Client: The target is a DUF952 domain-containing protein from Litorimonas.

Its sequence is: MSEIKIAYKILTQAEWGEFIQEMEFEGTELDFEDGFIHMSAEDQVQETLHTHFTGGGTLVIVKLSLERPELDIKWEESRNGEKFPHAYSKLTMDDVLSYRKLLPDRNGRYVFEVN

The starting minibinder is: MKTRKEQMIDFFEERLKTSGLTDEQSKTLIAKGAELFDLFSKFIRSLTSDADFYMFINDMFDAIALDIREAAQ

A model of the two together, with the target as the first chain:
Amino acid sequence: MSEIKIAYKILTQAEWGEFIQEMEFEGTELDFEDGFIHMSAEDQVQETLHTHFTGGGTLVIVKLSLERPELDIKWEESRNGEKFPHAYSKLTMDDVLSYRKLLPDRNGRYVFEVN
Amino acid sequence: MKTRKEQMIDFFEERLKTSGLTDEQSKTLIAKGAELFDLFSKFIRSLTSDADFYMFINDMFDAIALDIREAAQ
């Protein structure tokens, strides 16, 4: 069982709407290409935002519980050898603990604050 | 006193006044919203503030409306 019980998924508003409508989330386009759902631990969210989401619009940061036994979570090395939580199963709305919207600053950058 | 589901429906009906959806599309949106509300009741009950509740309800409206508009193309 993983020590870390919380992960975050960064979505566009359209992707969040699709998740709500379908009640399940099978992944973004990149997630399908890679074969698993990319997620971030709490301390990885800011760098993920900085690296991959500059210049976008409003994002939705979804806080997820990893406790459901049907989730197939693997902590695997990705960029720079750092391990990231990957889901090899779909997520459901029962996995969602909360979410918030993040607007970019004037430079197109996002600041993620825990709490 | 209105329930959270009744509050959602009132919110949806107000949003529909300026949505540009047809009467049939509006009826579909209300029905889908009620269905999703029942299916998401655990998550919705966890939203203790009005702000969080209406943020989610507004996102539900937008998602359903987008789906309806795309289906009409």

Consultant: Every structure and binding effect here is a computer prediction, not a measurement.

Client: In what direction, if any, does the binder change Leu36→Ser move binding?

Consultant: Upward, by prediction, so this mutant becomes the parent, the design that further changes build on. Leu36, in helix 2, only grazes the target's Ile20, Gln21 and Met23, and serine makes no lasting contact. Binder Ala63 and Asp67 also lose interactions with target Gln21, so the contacts don't explain the gain.

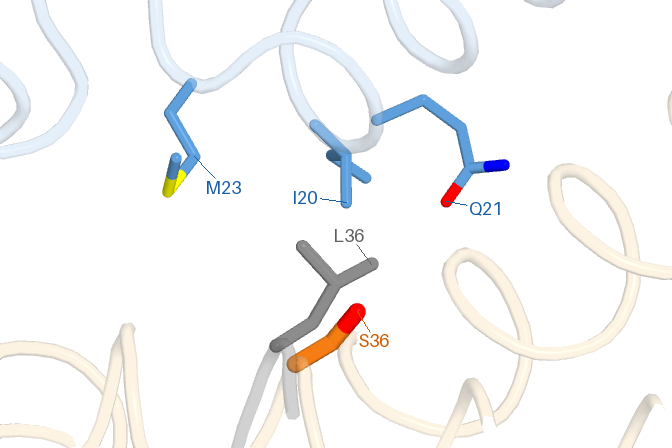
Leu36→Ser, with the old side chain gray, the new one orange, and target Ile20, Gln21 and Met23 blue. Here and below, any dashes link polar atoms that lie close in one sampled model; the text follows the consensus of the predictions, so the two can differ.

Client: Does Asp59→Glu retain, exceed or fall short of the parent's binding?

Consultant: It is predicted to fall far short. Asp59, in helix 3, hydrogen-bonds to the target's Trp16 and Tyr99 and forms a salt bridge with its Lys101. Glutamate keeps the charge but yields no reliable complex, suggesting that it is too long for this site.

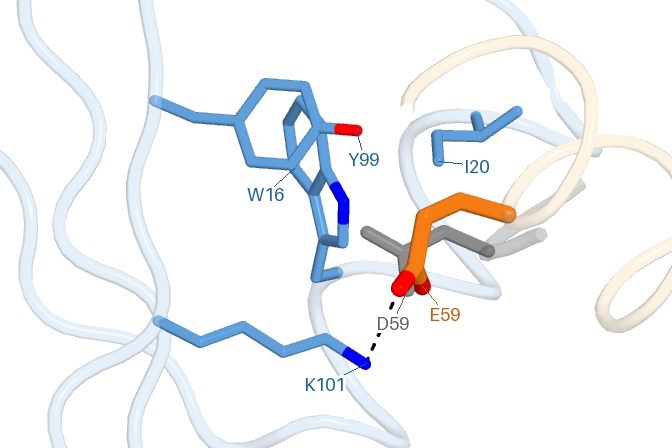
Asp59→Glu beside target Trp16, Tyr99 and Lys101.

Client: Does Phe43→Val raise, lower or preserve binding?

Consultant: It lowers predicted binding sharply. Phe43, in helix 2, rests against target Met93 and Val96, and with valine the binder cannot be confidently placed. Valine is probably too short to cover that hydrophobic patch.

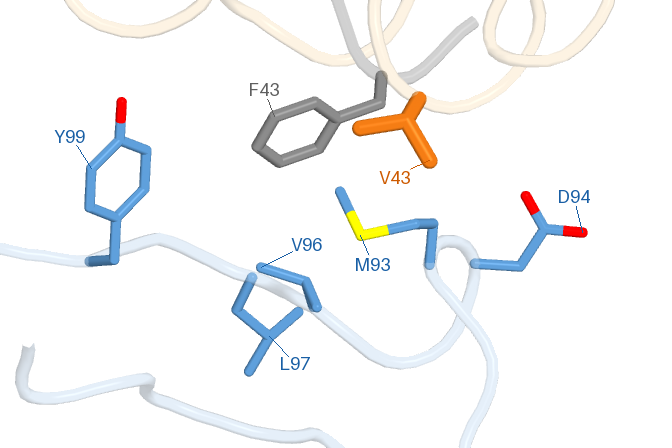
Phe43→Val beside target Met93, Val96 and Tyr99.

Client: Which way, if any, do Leu39→Gln and Asp67→Arg together move binding?

Consultant: Upward in the model, and both enter the parent. Gln39 lies against target Met23, as leucine did. Where Asp67 only brushed target Gln21, arginine packs against it and forms a salt bridge with target Glu22. That charge pairing plausibly helps, but neither change is tested alone.

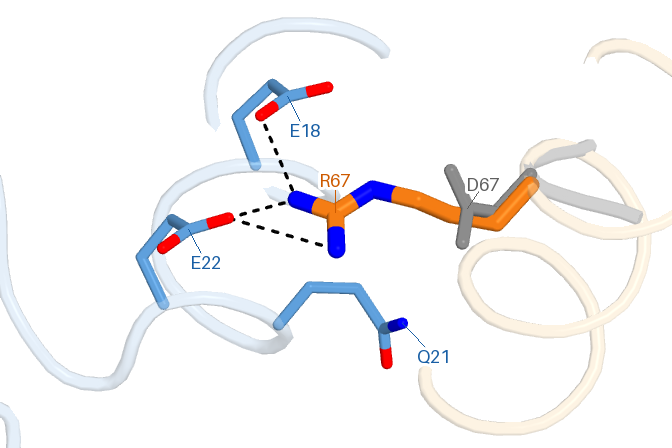
Asp67→Arg near target Glu18, Gln21 and Glu22.

Client: Does Phe56→Trp match, exceed or fall short of this parent?

Consultant: Its predicted binding falls short. Phe56, in helix 3, sits among target Trp16, Ile20, Met93 and Tyr99, with a backbone hydrogen bond to Tyr99. Tryptophan keeps those neighbours but loses the bond, while binder Ala63 gains contact with target Ile20. The larger ring may shift the helix.

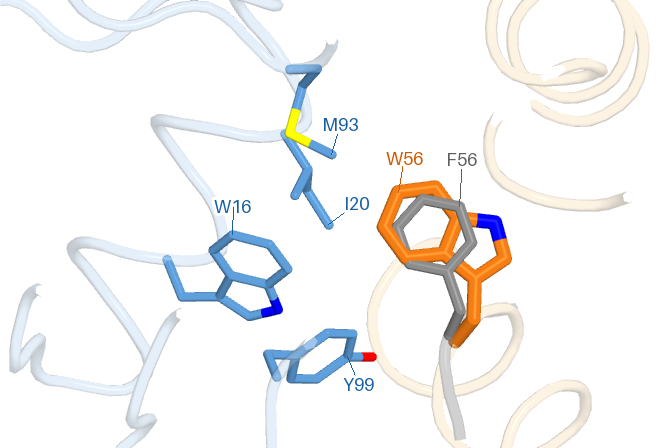
Phe56→Trp among target Trp16, Ile20, Met93 and Tyr99.

Client: Is binding raised, lowered or preserved by Asp59→Asn?

Consultant: Greatly lowered, the prediction says, with no trustworthy binding arrangement. Asparagine is about aspartate's size but neutral, so it cannot form the salt bridge to target Lys101. Taken with the glutamate mutant, this suggests that both charge and length matter.

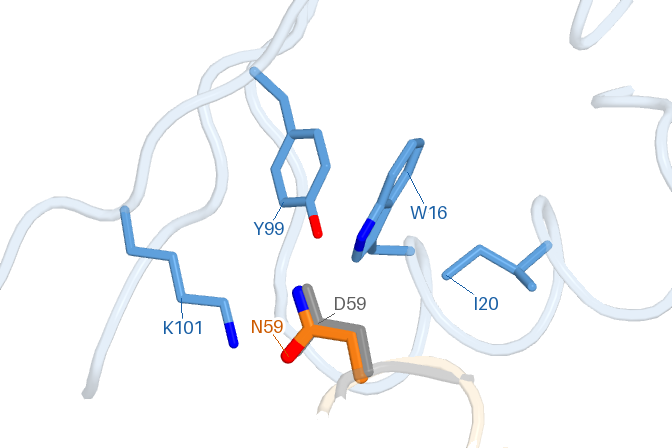
Asp59→Asn laid onto the parent's pose, beside target Trp16, Tyr99 and Lys101.

Client: In what direction, if any, do Phe37→His and Ala63→Gly take binding?

Consultant: Steeply downward, as modelled. Neither residue at binder position 37 steadily touches the target. Ala63 packs against target Gly17 and Gln21, whereas glycine just skims Gly17. Binder Leu66 picks up target Ala14, but Phe43 loses target Tyr99, and Asp59 loses its hydrogen bond to target Trp16. This mutant alone can't apportion the blame.

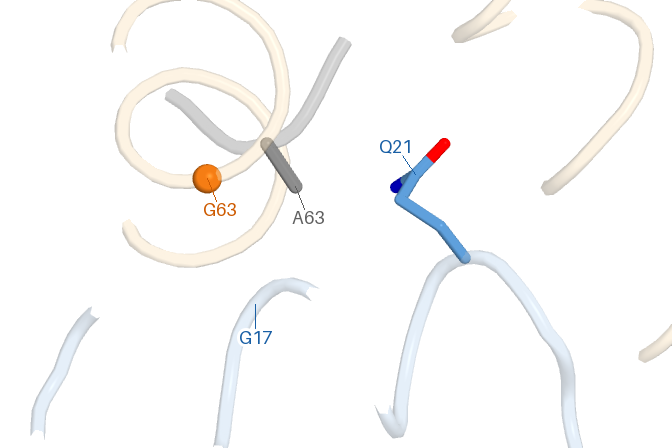
Ala63→Gly opposite target Gly17 and Gln21.

Client: Does Phe43→Tyr retain, exceed or fall short of the parent's binding?

Consultant: It is expected to fall short. The ring still meets target Met93 and Val96 but leaves target Tyr99, which also loses its backbone hydrogen bond with binder Phe56. The added hydroxyl may be hard to accommodate on this nonpolar patch.

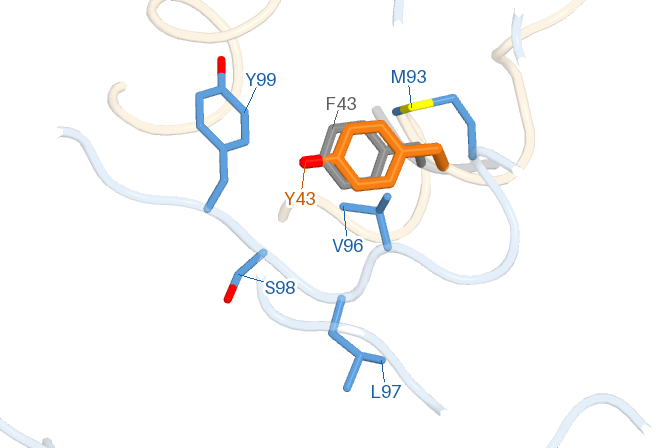
Phe43→Tyr near target Met93, Val96 and Tyr99.

Client: Do Phe40→Tyr and Asp59→Gln raise, lower or preserve binding?

Consultant: They lower computed binding severely, leaving no dependable complex. In the parent, Phe40 lies against target Ile20, Met23 and Met93. Glutamine at 59 is both longer than aspartate and uncharged, which makes it a likely culprit, though the tyrosine's effect is unknown.

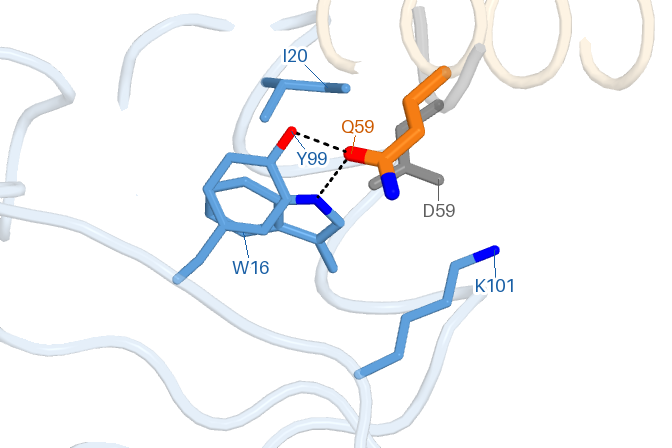
Asp59→Gln beside target Trp16, Tyr99 and Lys101.

Client: Where, if anywhere, do Met55→Arg and Phe56→Met move binding?

Consultant: Far downward, by prediction, with no convincing placement on the target. Both parent residues pack against target Tyr99 and make backbone hydrogen bonds to it. Adding a charge and removing a ring probably disrupts that packing, but their effects can't be separated.

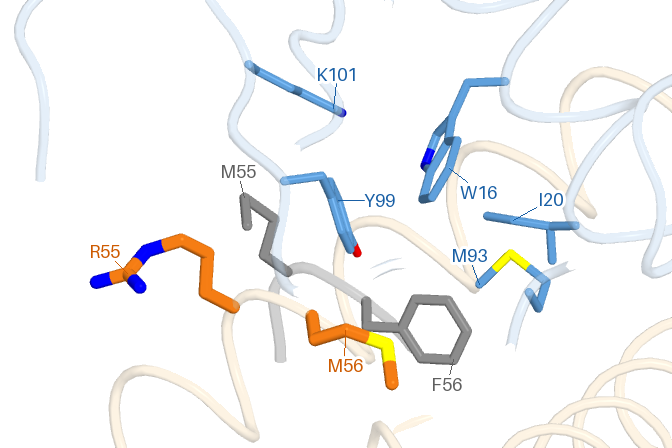
Met55→Arg and Phe56→Met with target Trp16, Ile20, Met93, Tyr99 and Lys101.

Client: With Ala63→Met and Ile64→Thr, does the mutant match, exceed or fall short of the parent?

Consultant: It falls short in predicted binding. Met63 keeps alanine's contacts with target Gly17 and Gln21, while Thr64 gives up isoleucine's faint touch on Gln21. Binder Arg67 also loses its salt bridge to target Glu22. Either change could be responsible.

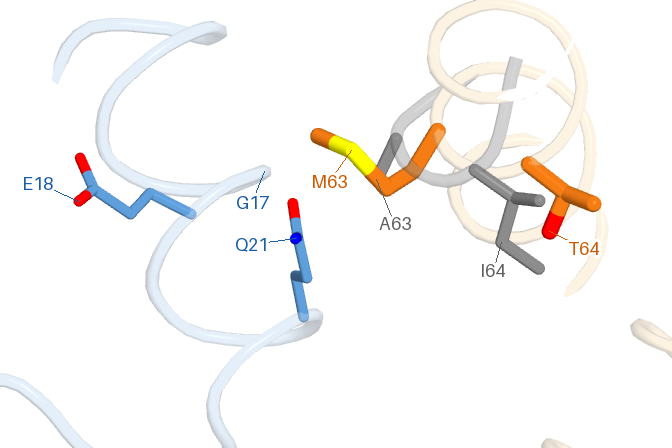
Ala63→Met and Ile64→Thr near target Gly17, Glu18 and Gln21.

Client: Does Ala63→Gly alone raise, lower or preserve binding?

Consultant: It lowers modelled binding. Without the methyl group, packing against target Gly17 and Gln21 dwindles to a brush with Gln21, and glycine may also loosen the helix. The drop is smaller than with Phe37→His included, suggesting that the histidine does harm too.

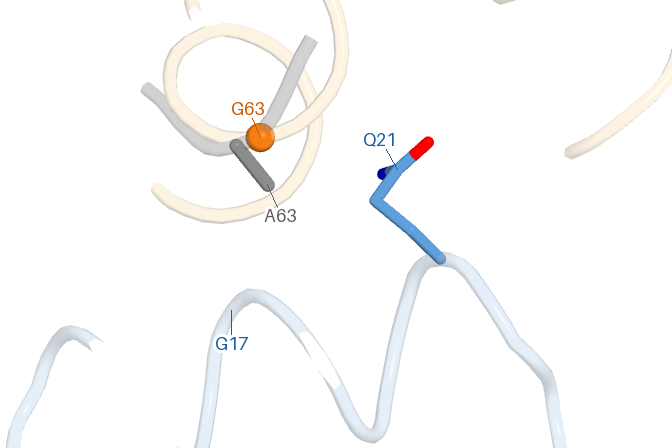
Ala63→Gly beside target Gly17 and Gln21.

Client: In what direction, if any, does Phe40→Asn move binding?

Consultant: Strongly upward, by prediction, and this mutant becomes the parent. Phenylalanine packs against target Ile20, Met23 and Met93. Asparagine keeps the Met23 contact and hydrogen-bonds to the backbone of Ile20. A small amide may suit this spot because it satisfies a polar backbone group, which a phenyl ring cannot.

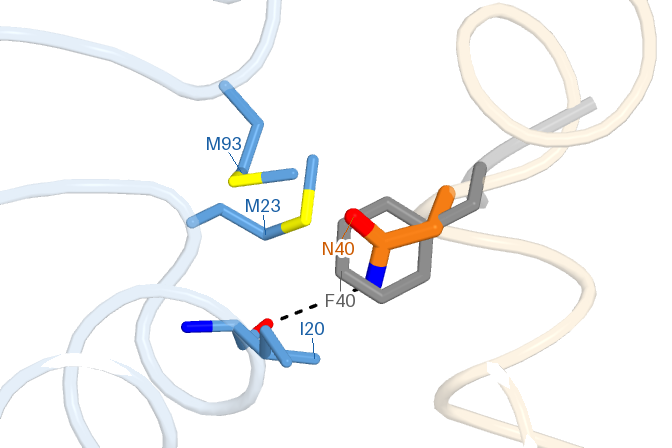
Phe40→Asn with target Ile20, Met23 and Met93.

Client: Do Ser36→Asp and Met60→Lys retain, exceed or fall short of that parent's binding?

Consultant: They are predicted to fall short. Both parent residues only graze target Ile20. Asp36 now meets target Met23, and Lys60 packs against Ile20 and hydrogen-bonds to its backbone. Binder Asn40 loses its own bond there and gains contact with target Met93. Lysine may be displacing a better partner, though the aspartate could also contribute.

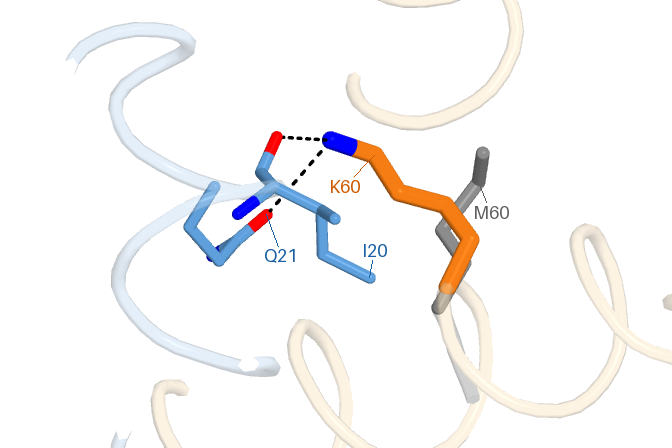
Met60→Lys near target Ile20 and Gln21.

Client: Does Phe56→Arg raise, lower or preserve binding?

Consultant: It lowers expected binding drastically, and no credible complex emerges. The ring's neighbours, target Trp16, Ile20, Met93 and Tyr99, are largely hydrophobic, so burying a charge among them is probably costly.

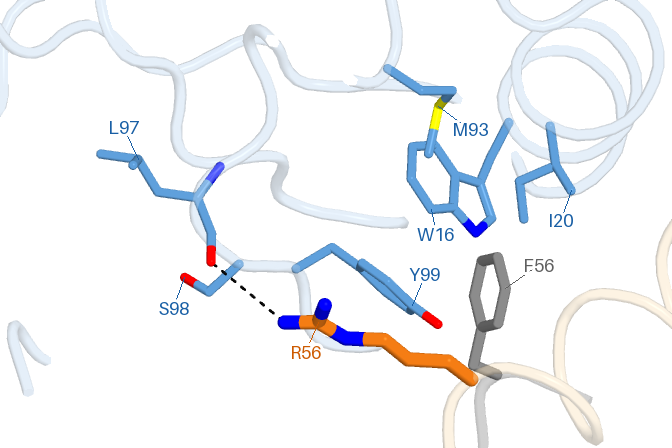
Phe56→Arg among target Trp16, Ile20, Met93 and Tyr99.

Client: Which way, if any, do Phe43→Lys and Arg67→Thr move binding?

Consultant: Far downward in the model, which cannot place the binder reliably. In the parent, Phe43 covers target Met93, Val96 and Tyr99, while Arg67 forms salt bridges with target Glu18 and Glu22. Lysine brings charge to a nonpolar patch and threonine removes it from beside an acidic one, so both may hurt.

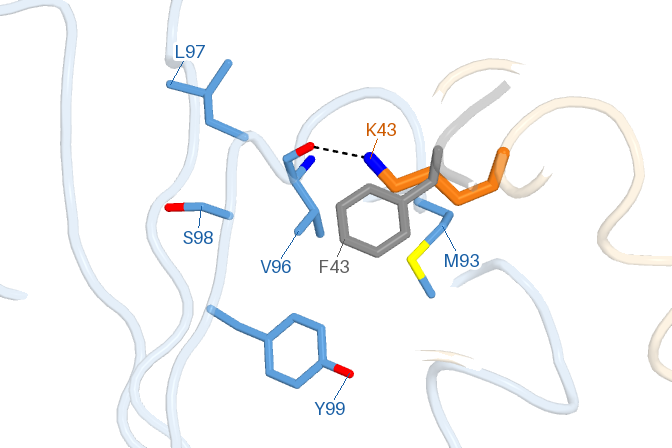
Phe43→Lys beside target Met93, Val96 and Tyr99.

Client: Which design comes out best overall?

Consultant: The one carrying Leu36→Ser, Leu39→Gln, Phe40→Asn and Asp67→Arg. It is predicted to bind far better than the starting design, with a confidently modelled interface.

Its sequence is: MKTRKEQMIDFFEERLKTSGLTDEQSKTLIAKGAESFDQNSKFIRSLTSDADFYMFINDMFDAIALRIREAAQ

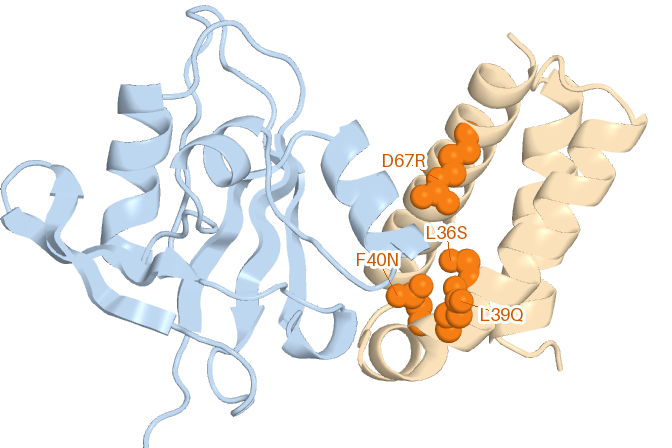
The whole final complex, with the target pale blue, the binder pale orange and side chains that differ from the start as orange spheres.

Client: What does this target want from a binder?

Consultant: The predictions favor phenylalanines at binder positions 43 and 56, against the hydrophobic surface around target Met93 and Tyr99, with binder Met55 alongside. At 59 they favor aspartate, short and negative, to engage target Trp16, Tyr99 and Lys101. Alanine suits position 63, facing target Gly17 and Gln21.

Around that core, they favor polar side chains: asparagine at 40 to reach the backbone of target Ile20, serine at 36, and, tested only as a pair, glutamine at 39 with arginine at 67, the latter facing target Glu18 and Glu22.

They argue against resizing or charging either core phenylalanine, lengthening or neutralizing Asp59, putting glycine at 63 and, more tentatively, adding a rival for Asn40's hydrogen bond.